Antibody Fv design against 3-hydroxybutyryl-CoA dehydrogenase from Geobacillus

Target sequence: MAETIAVIGAGVMGSGIAQTAAMAGKTVHFYDVSETALQNGLASVEKSLRRFVKAGQLSEQEAEAALGRIRPATGSARRSFCASSLKPGI

Starting Fv, numbered sequentially along each chain: VH: QVQLQQSGAELARPGASVKLSCKATGYEFIMYYMQWVKQRPGQGMEWIGAIFPLTDKTRYTQKFKGKATLTADKSSSTAFMQLRSLASEDSAVYYCARGGRIFSPYQSGYWGQGTTLTVSS VL: QAVVTQESALTTSPGETVTLTCRSSTGAVTDGNNVNWVQEKPDHLFTGLIGGTSNRFPGVPARFSGSLIGDKAALTITGAQTEDEAIYFCALVFNDELVFGGGTKLTVL

A model of the two together, with the target as the first chain:
């Protein structure tokens, strides 16, 4: 079973961590109190994955799978995280 | 479980506009394209287009550019399609269907129940 | 404008294998056309079966398979069942637009 992590904060660093972990096969609970920041971070990940595919570093299928491993959550959804392998980010 | 709940039947006059809705539950709404399809009685299916709610990126079949406008409300997990300048040929059943993520808006695994639009003089 | 063509109707019997085909007016169907198969049952009940030529959606019975055969896309039902009586649409991607075929009415007698 793939490891699950939590990334708290959807800024530049948090988005990069979420992407890197998702590309490595981990399930990522990607959290920010700001819904706008979370959405911007997810859009940044999507754009970055497109660049990886265009550069030949990732297949379309691999990029699709990576994005699918990122589970966005806002402040009120924080309590729904569970799993012994969850680790808070930033 | 994925569910797509569409708005109820609409009756409209020629020249009017209508806005149809598709409420999504059971998955991460902003992470998947939402597609819209038109079906007229005795005719095939027509793909209208798709929207990616995360980025609001849209794609449309050429025939529906200027006729249909796709939007999404992330906070309510609801996709919308506005049809303008209604005419009798716009009378149809309209479906939403969940698409894929980054590169595959065209996957159509889950469908709404359809909304019947009747345009009558 | 690309035209997608399917058999208008096919009849099969329970337990038999039946293959529905999907043809493109622009040439051979390839994986680049991102073939989709969709089932319509009575009361406008639509269910996606296959995407990306051969990938079954979750919950779709294993008797449904998608492939490319010659210049056409194909949906094969191995061991058809009476509940498979439905209209089956294929859809192909051309220039970032999805184009549906006219649908095949499958009768299972």
């Amino acid at each position: 079973m793939a490891e699950t992590i939590a990334v708290i904060g959807a800024g530049v660093m948090g988005s990069g961590i979420a992407q890197t972990a998702a590309m490595a096969g981990k399930t990522v609970h990607f959290y920010d109190v700001s819904e706008t920041a979370l959405q911007n971070g997810l859009a940044s990940v999507e754009k970055s994955l497109r660049r990886f595919v265009k550069a030949g570093q990732l297949s379309e299928q691999e990029a699709e799978a990576a994005l699918g491993r990122i589970r966005p959550a806002t402040g009120s959804a924080r309590r729904s995280f569970c799993a012994s392998s969850l680790k808070p980010g930033i | 479980q994925v569910q797509l709940q569409q708005s109820g039947a609409e009756l409209a006059r020629p020249g009017a506009s209508v806005k149809l809705s598709c409420k999504a539950t059971g998955y991460e709404f902003i992470m998947y394209y939402m597609q819209w399809v038109k079906q007229r009685p005795g005719q095939g299916m027509e793909w209208i287009g798709a929207i990616f709610p995360l980025t609001d990126k849209t794609r449309y079949t050429q025939k529906f550019k200027g006729k249909a406008t796709l939007t999404a409300d992330k906070s309510s997990s609801t996709a919308f399609m506005q049809l303008r300048s209604l005419a009798s040929e716009d009378s149809a059943v309209y479906y939403c269907a969940r698409g894929g993520r980054i590169f595959s808006p065209y996957q159509s695994g889950y469908w709404g129940q359809g909304t019947t639009l009747t345009v009558s003089s | 404008q690309a035209v997608v063509t399917q058999e208008s109707a096919l009849t099969t019997s329970p337990g038999e294998t039946v293959t529905l085909t999907c043809r493109s007016s622009t040439g051979a169907v390839t994986d680049g056309n991102n073939v989709n198969w969709v089932q319509e049952k009575p009361d406008h009940l639509f269910t996606g079966l296959i995407g990306g030529t051969s990938n079954r959606f979750p919950g779709v019975p294993a008797r449904f398979s998608g492939s490319l055969i010659g210049d056409k896309a194909a949906l094969t039902i191995t061991g058809a069942q009476t509940e498979d009586e439905a209209i089956y649409f294929c859809a192909l991607v051309f220039n970032d637009e999805l184009v549906f075929g006219g649908g095949t009415k499958l009768t299972v007698l």

All structures and binding outcomes here were computed; none was measured.

1. The first variant combined VH Glu28→Val, Tyr33→Glu and Lys57→Glu, and was predicted to reduce affinity. In the starting design, which remained the reference, CDR-H1 residues Glu28 and Tyr33 lay against the target's Pro72 and grazed its Arg50, respectively. VH Lys57 in CDR-H2 sat near that like-charged arginine. Glutamates might have complemented it, but no reliable pose emerged, and no single edit could be blamed.

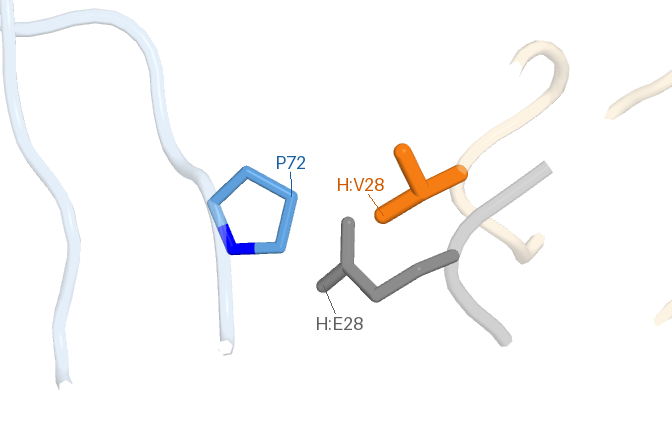
VH Glu28→Val beside target Pro72, with the old side chain gray, the new one orange and target residues blue. These views use one predicted model apiece and draw its polar contacts as dashes; the description keeps to bonds found in a majority of the models.

2. With VH Leu54→Phe, the predicted direction of binding was downward. This CDR-H2 leucine had rested against the target's helical residues Gln39, Leu42 and Ala43. Phenylalanine kept the hydrophobic character yet gave no dependable placement, suggesting that shape mattered here too.

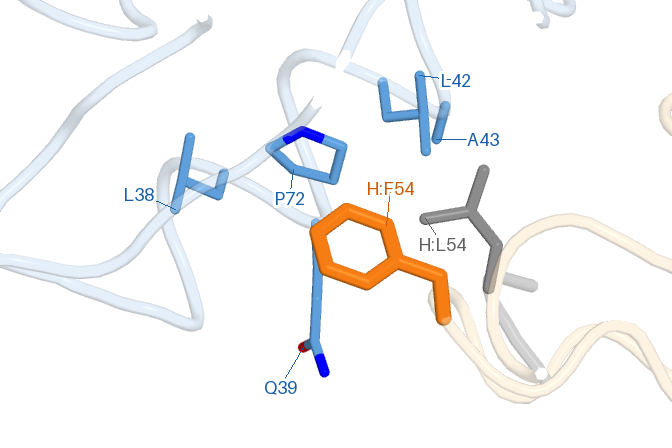
VH Leu54→Phe among target Gln39, Leu42 and Ala43.

3. Modeled next were VH Arg101→Tyr and Phe103→His in CDR-H3, which appeared to impair binding. VH Arg101 had touched the target's Glu64 and Gly68 and hydrogen-bonded to the Glu64 backbone. VH Phe103 had covered target Arg50, Val53 and Glu60, with its backbone bonded to Glu64. The variant's pose was uncertain, and either edit could have been responsible.

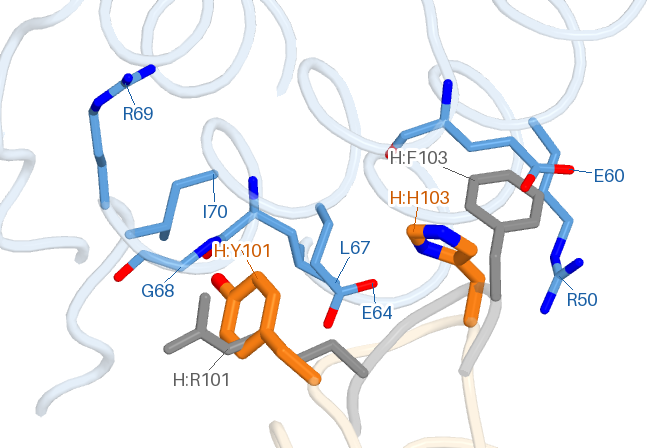
VH Arg101→Tyr and Phe103→His laid onto the reference pose, near target Arg50, Glu60, Glu64 and Gly68.

4. VH Phe52→Tyr, Phe103→Ser and Ser104→Val were together classed as affinity-reducing in the prediction. VH Phe52 in CDR-H2 had leaned on the target's Glu46, while VH Ser104 in CDR-H3 only brushed Glu64. No convincing complex formed. Losing the ring at VH 103 was a plausible cause, though that edit was not isolated.

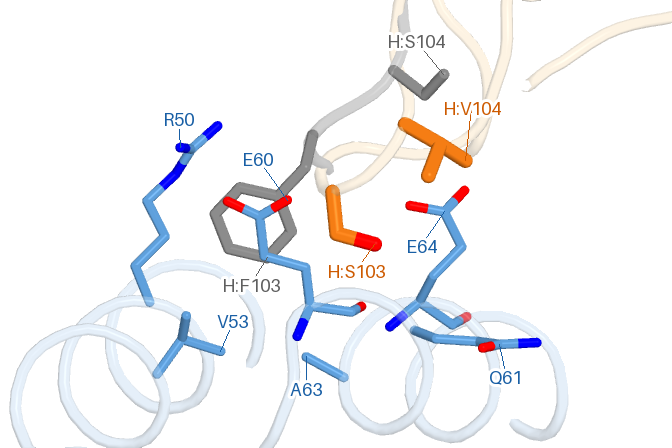
VH Phe103→Ser and Ser104→Val on the reference pose, near target Arg50, Val53, Glu60 and Glu64.

5. For VH Phe103→Tyr alone, computed binding moved downward. A single added hydroxyl left the Fv without a trustworthy pose. The patch formed by target Val53 and the aliphatic stems of Arg50 and Glu60 perhaps had no good place for a polar ring tip.

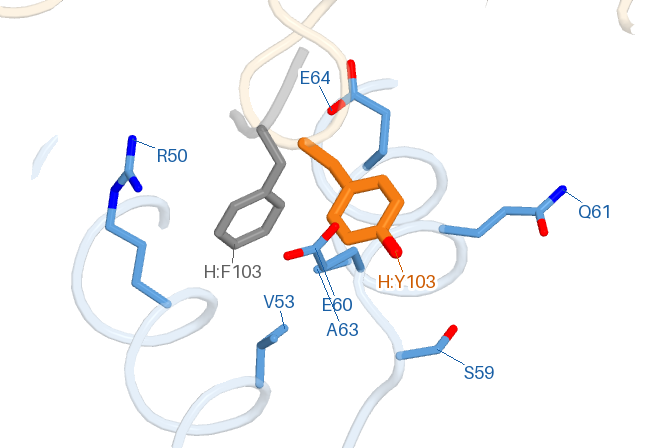
VH Phe103→Tyr on the reference pose, near target Arg50, Val53 and Glu60.

6. The model of VH Ile102→Leu in CDR-H3 pointed to enhanced binding. Isoleucine had nestled among the target's Glu46, Leu49, Arg50, Ala63 and Leu67, with a backbone hydrogen bond to Arg50. Leucine retained all this and also reached Glu64. Moving the branch one carbon outward apparently suited this helical surface, and the variant became the reference.

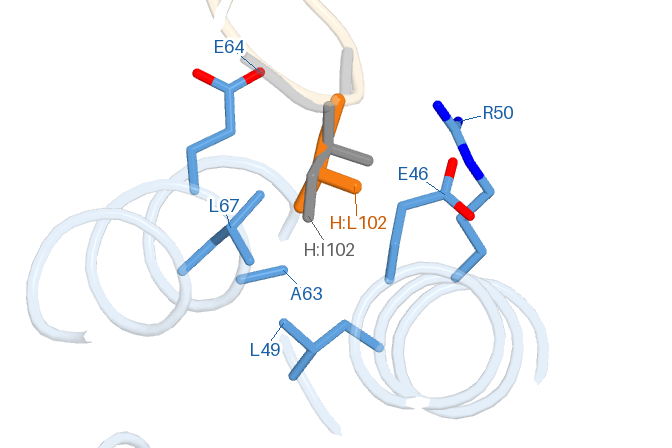
VH Ile102→Leu among target Glu46, Leu49, Arg50, Ala63, Glu64 and Leu67.

7. The CDR-H1 pair VH Glu28→Ile and Met31→Tyr was predicted to be affinity-enhancing. Isoleucine kept the contact with target Pro72, offering it a nonpolar partner. Methionine had touched target Leu42 and Leu67, whereas tyrosine lay on Leu67 and Gly68 and hydrogen-bonded to the backbone of Ile70, a strand residue. Elsewhere, VH Leu54, Arg101 and Leu102 lost their packing with target Gln39, Gly68 and Leu49, respectively. Both edits entered the reference, their contributions unseparated.

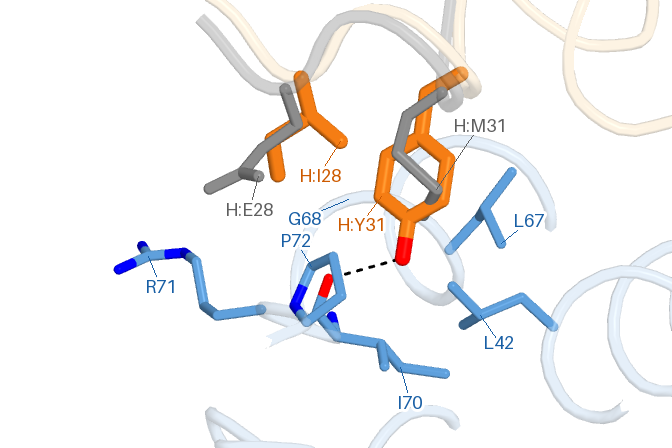
VH Glu28→Ile and Met31→Tyr near target Leu67, Gly68, Ile70 and Pro72.

8. With VL Asp96→Gly, predicted binding was essentially unchanged. Neither residue at this CDR-L3 position made a lasting target contact, consistent with the neutral result. The reference stayed as it was.

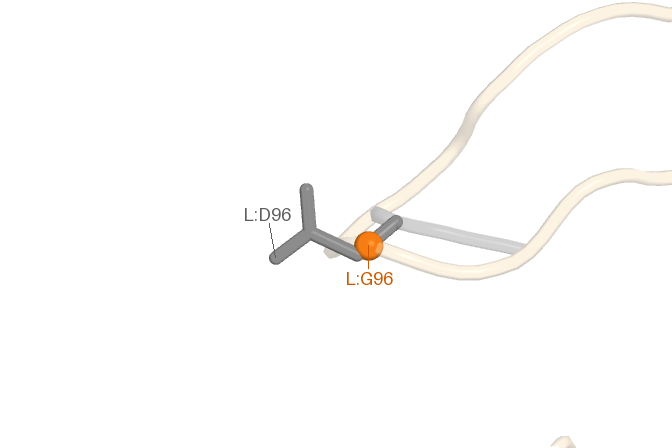
VL Asp96→Gly, with no target residue near enough to be drawn.

9. VH Tyr31→Asp, when modeled, appeared to impair binding severely. Tyrosine had supplied both a ring against target Leu67 and Gly68 and a hydrogen bond to the Ile70 backbone. Short, charged aspartate could probably replace neither, and the complex was no longer well defined.

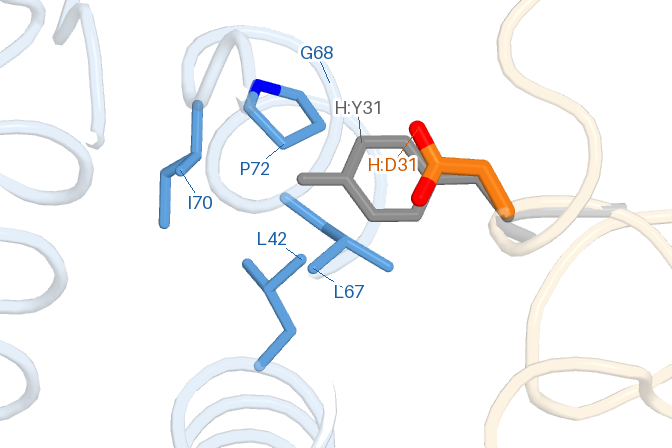
VH Tyr31→Asp on the reference pose, near target Leu67, Gly68 and Ile70.

10. VH Tyr31→Phe, Leu54→Val and Phe103→Met were jointly predicted to be strongly affinity-reducing. The first edit removed the hydroxyl available to the target's Ile70 backbone. The second shortened a side chain lying on target Leu42, Ala43 and Glu46, and the third replaced the ring over Arg50 and Val53. All three new residues were hydrophobic, but no secure pose resulted, and the loss could not be apportioned.

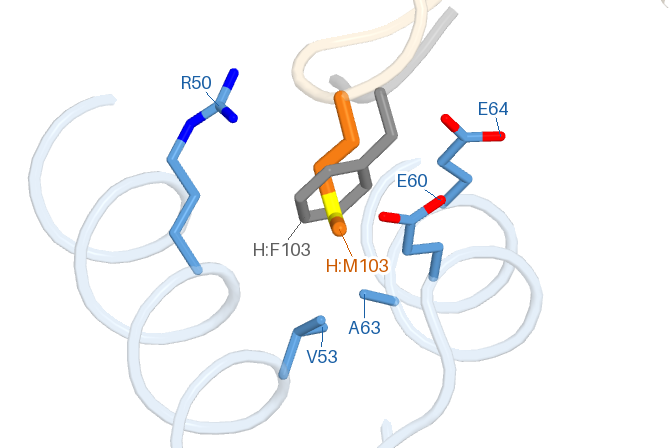
VH Phe103→Met on the reference pose, near target Arg50, Val53, Glu60 and Glu64.

11. For VH Leu54→Glu, expected binding went sharply downward, and the docking became unreliable. In the reference pose, a carboxylate here would have faced the target's nonpolar Leu42 and Ala43 and its like-charged Glu46. Taken with the phenylalanine result, this suggested a need for both leucine's shape and its hydrophobicity.

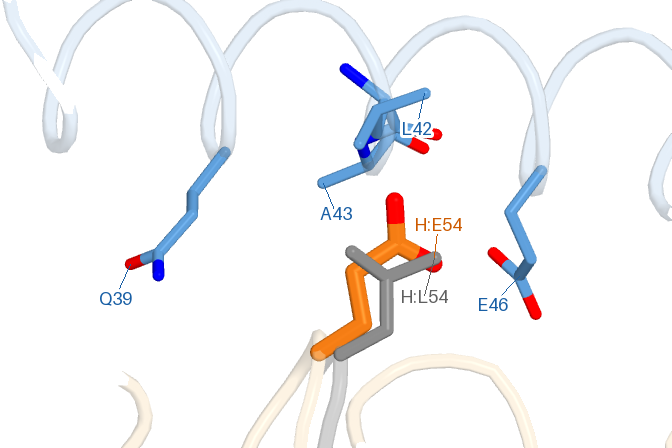
VH Leu54→Glu on the reference pose, near target Leu42, Ala43 and Glu46.

12. The next model carried VH Arg101→Leu and Leu102→Trp, which appeared to weaken binding greatly. Arginine had bonded to the target's Glu64 backbone, and VH Leu102 had fitted among Glu46, Arg50, Ala63, Glu64 and Leu67. The variant found no credible pose. Tryptophan may have been too bulky, although the accompanying edit left this uncertain.

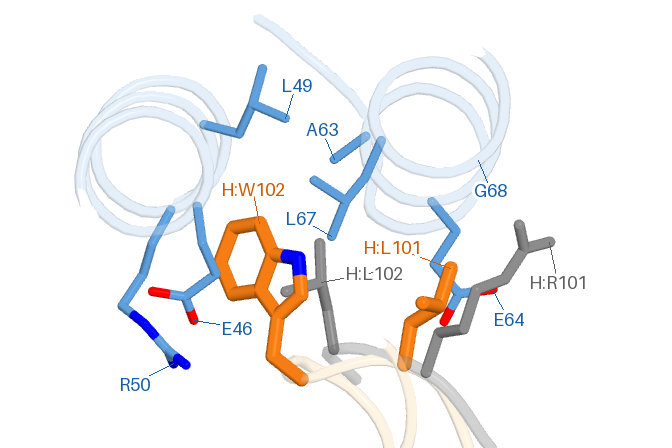
VH Arg101→Leu and Leu102→Trp near target Glu46, Arg50, Glu64 and Leu67.

13. VH Ile30→His with Leu102→Asn was classed as strongly affinity-reducing by prediction, and its placement was unresolved. VH Ile30 in CDR-H1 had only skimmed the target's Leu42, whereas VH Leu102 was central. A polar amide in that largely nonpolar seat seemed the likelier cause, but was not tested alone.

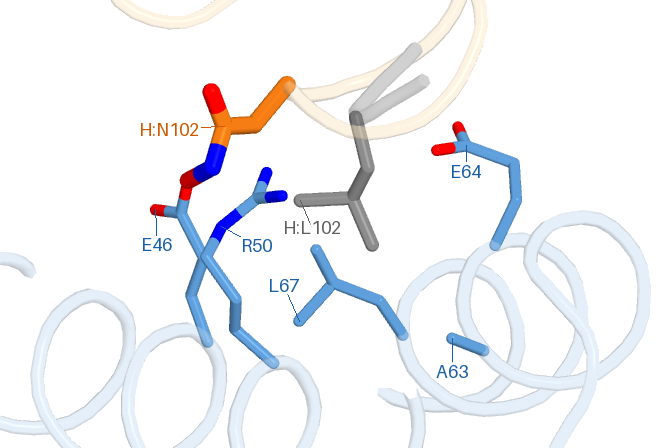
VH Leu102→Asn near target Glu46, Arg50, Ala63 and Leu67.

14. With VH Phe103→Leu, the computed direction was steeply downward, with no reliable binding geometry. Phenylalanine had spanned target Arg50, Val53, Glu60 and Glu64. Since leucine and tyrosine each scored a loss alone, the site appeared to want a ring that was both flat and entirely nonpolar.

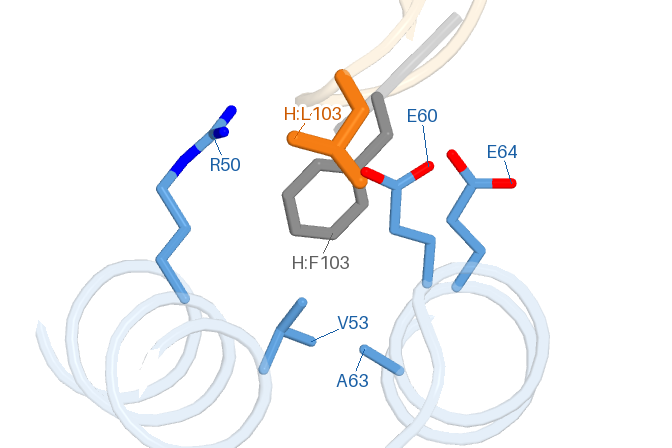
VH Phe103→Leu on the reference pose, near target Arg50, Val53, Glu60 and Glu64.

15. Modeling VH Ile30→Arg with Leu102→His indicated greatly impaired binding. The edits put a charge where isoleucine had grazed target Leu42, and a polar ring where leucine had met Ala63 and Leu67. The pose was again uncertain. As in variant 13, both positions changed, so an effect at VH 30 could not be excluded.

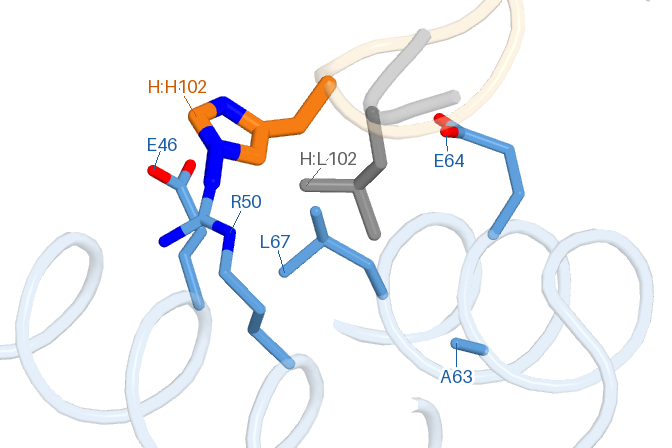
VH Leu102→His near target Glu46, Arg50, Ala63 and Leu67.

16. VH Arg101→Gly was predicted to enhance affinity. Arginine's packing and hydrogen bond at target Glu64 gave way to a glancing contact. VH Thr55 gained contact with target Glu46 as VH Phe52 lost it, and VH Leu102 withdrew from Ala63 and Glu64. These contacts did not explain the gain; glycine may have let CDR-H3 adopt a more comfortable conformation. This variant became the reference.

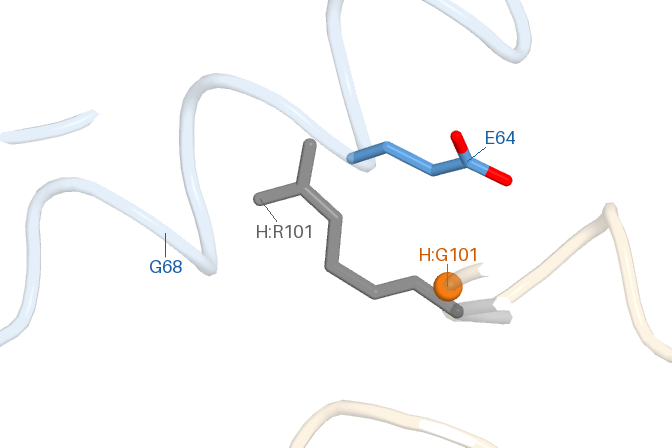
VH Arg101→Gly near target Glu64 and Gly68.

17. For VH Thr55→Ser, VH Gln107→Arg and VL Asp96→Gly together, predicted binding moved upward. In CDR-H2, threonine's packing against target Glu46 became a serine hydrogen bond, a natural pairing with a carboxylate. VH Phe52 regained Glu46, and VH Lys57 now lay against target Arg50. VH 107 in CDR-H3 and VL 96 made no persistent target contact before or after. Serine offered the most visible explanation but was not isolated, and all three edits passed into the reference.

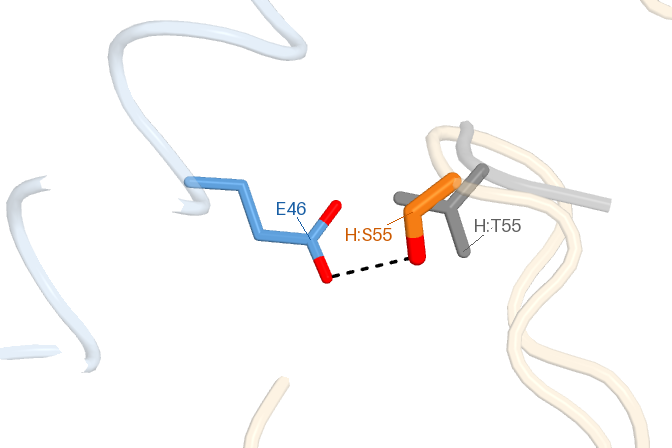
VH Thr55→Ser beside target Glu46.

18. VH Tyr31→Leu, Gly101→Arg and Leu102→Phe were modeled together and appeared to impair binding severely. Tyrosine had stretched across target Leu67, Gly68, Ile70 and Pro72, making a hydrogen bond that leucine's side chain could not. Arginine reversed the favorable edit of variant 16, and phenylalanine enlarged the residue lying on target Glu46 and Arg50. No dependable complex emerged, and any of the three could have contributed.

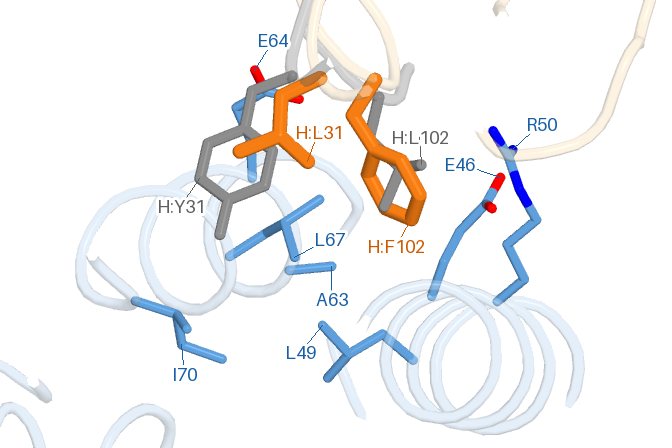
VH Tyr31→Leu and Leu102→Phe near target Glu46, Arg50, Leu67 and Ile70.

The best design was variant 17, which carried VH Glu28→Ile, Met31→Tyr, Thr55→Ser, Arg101→Gly, Ile102→Leu and Gln107→Arg, plus VL Asp96→Gly. It was predicted to bind far better than the starting Fv, with moderate confidence in its interface.

Final sequence: VH: QVQLQQSGAELARPGASVKLSCKATGYIFIYYYMQWVKQRPGQGMEWIGAIFPLSDKTRYTQKFKGKATLTADKSSSTAFMQLRSLASEDSAVYYCARGGGLFSPYRSGYWGQGTTLTVSS VL: QAVVTQESALTTSPGETVTLTCRSSTGAVTDGNNVNWVQEKPDHLFTGLIGGTSNRFPGVPARFSGSLIGDKAALTITGAQTEDEAIYFCALVFNGELVFGGGTKLTVL

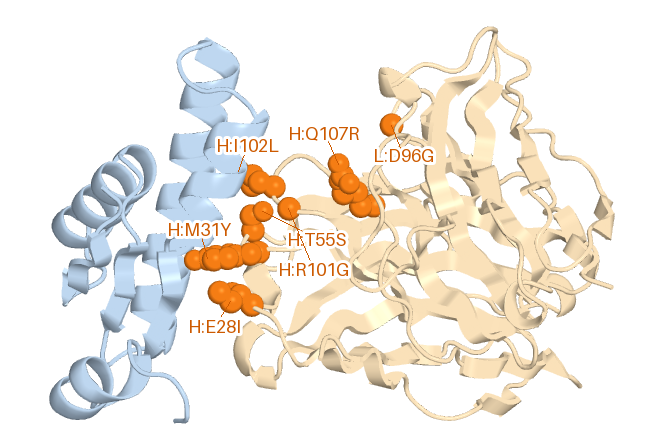
The whole final complex, with the target pale blue, the Fv pale orange and side chains that differ from the start as orange spheres.

The predictions favored a VH-led interface across the target's helices and neighboring strand. In CDR-H3, they preferred phenylalanine at VH 103 over target Arg50, Val53 and the Glu60 region, leucine at VH 102 against Glu46 and Arg50, and glycine over arginine at VH 101. In CDR-H1, they favored tyrosine at VH 31, covering target Leu67 and Gly68 and bonding to the Ile70 backbone, together with isoleucine at VH 28 on Pro72. In CDR-H2, leucine at VH 54 suited target Leu42 and Ala43. Hydroxyl-bearing residues completed the final model, with VH Tyr33, Ser55 and Ser104 hydrogen-bonding to target Arg50, Glu46 and Glu64, respectively.

The predictions disfavored acidic residues at VH 31 and 54, phenylalanine at VH 54, and even tyrosine or leucine at VH 103. Polar or aromatic residues at VH 102 also looked best avoided, although they were tried only alongside other edits.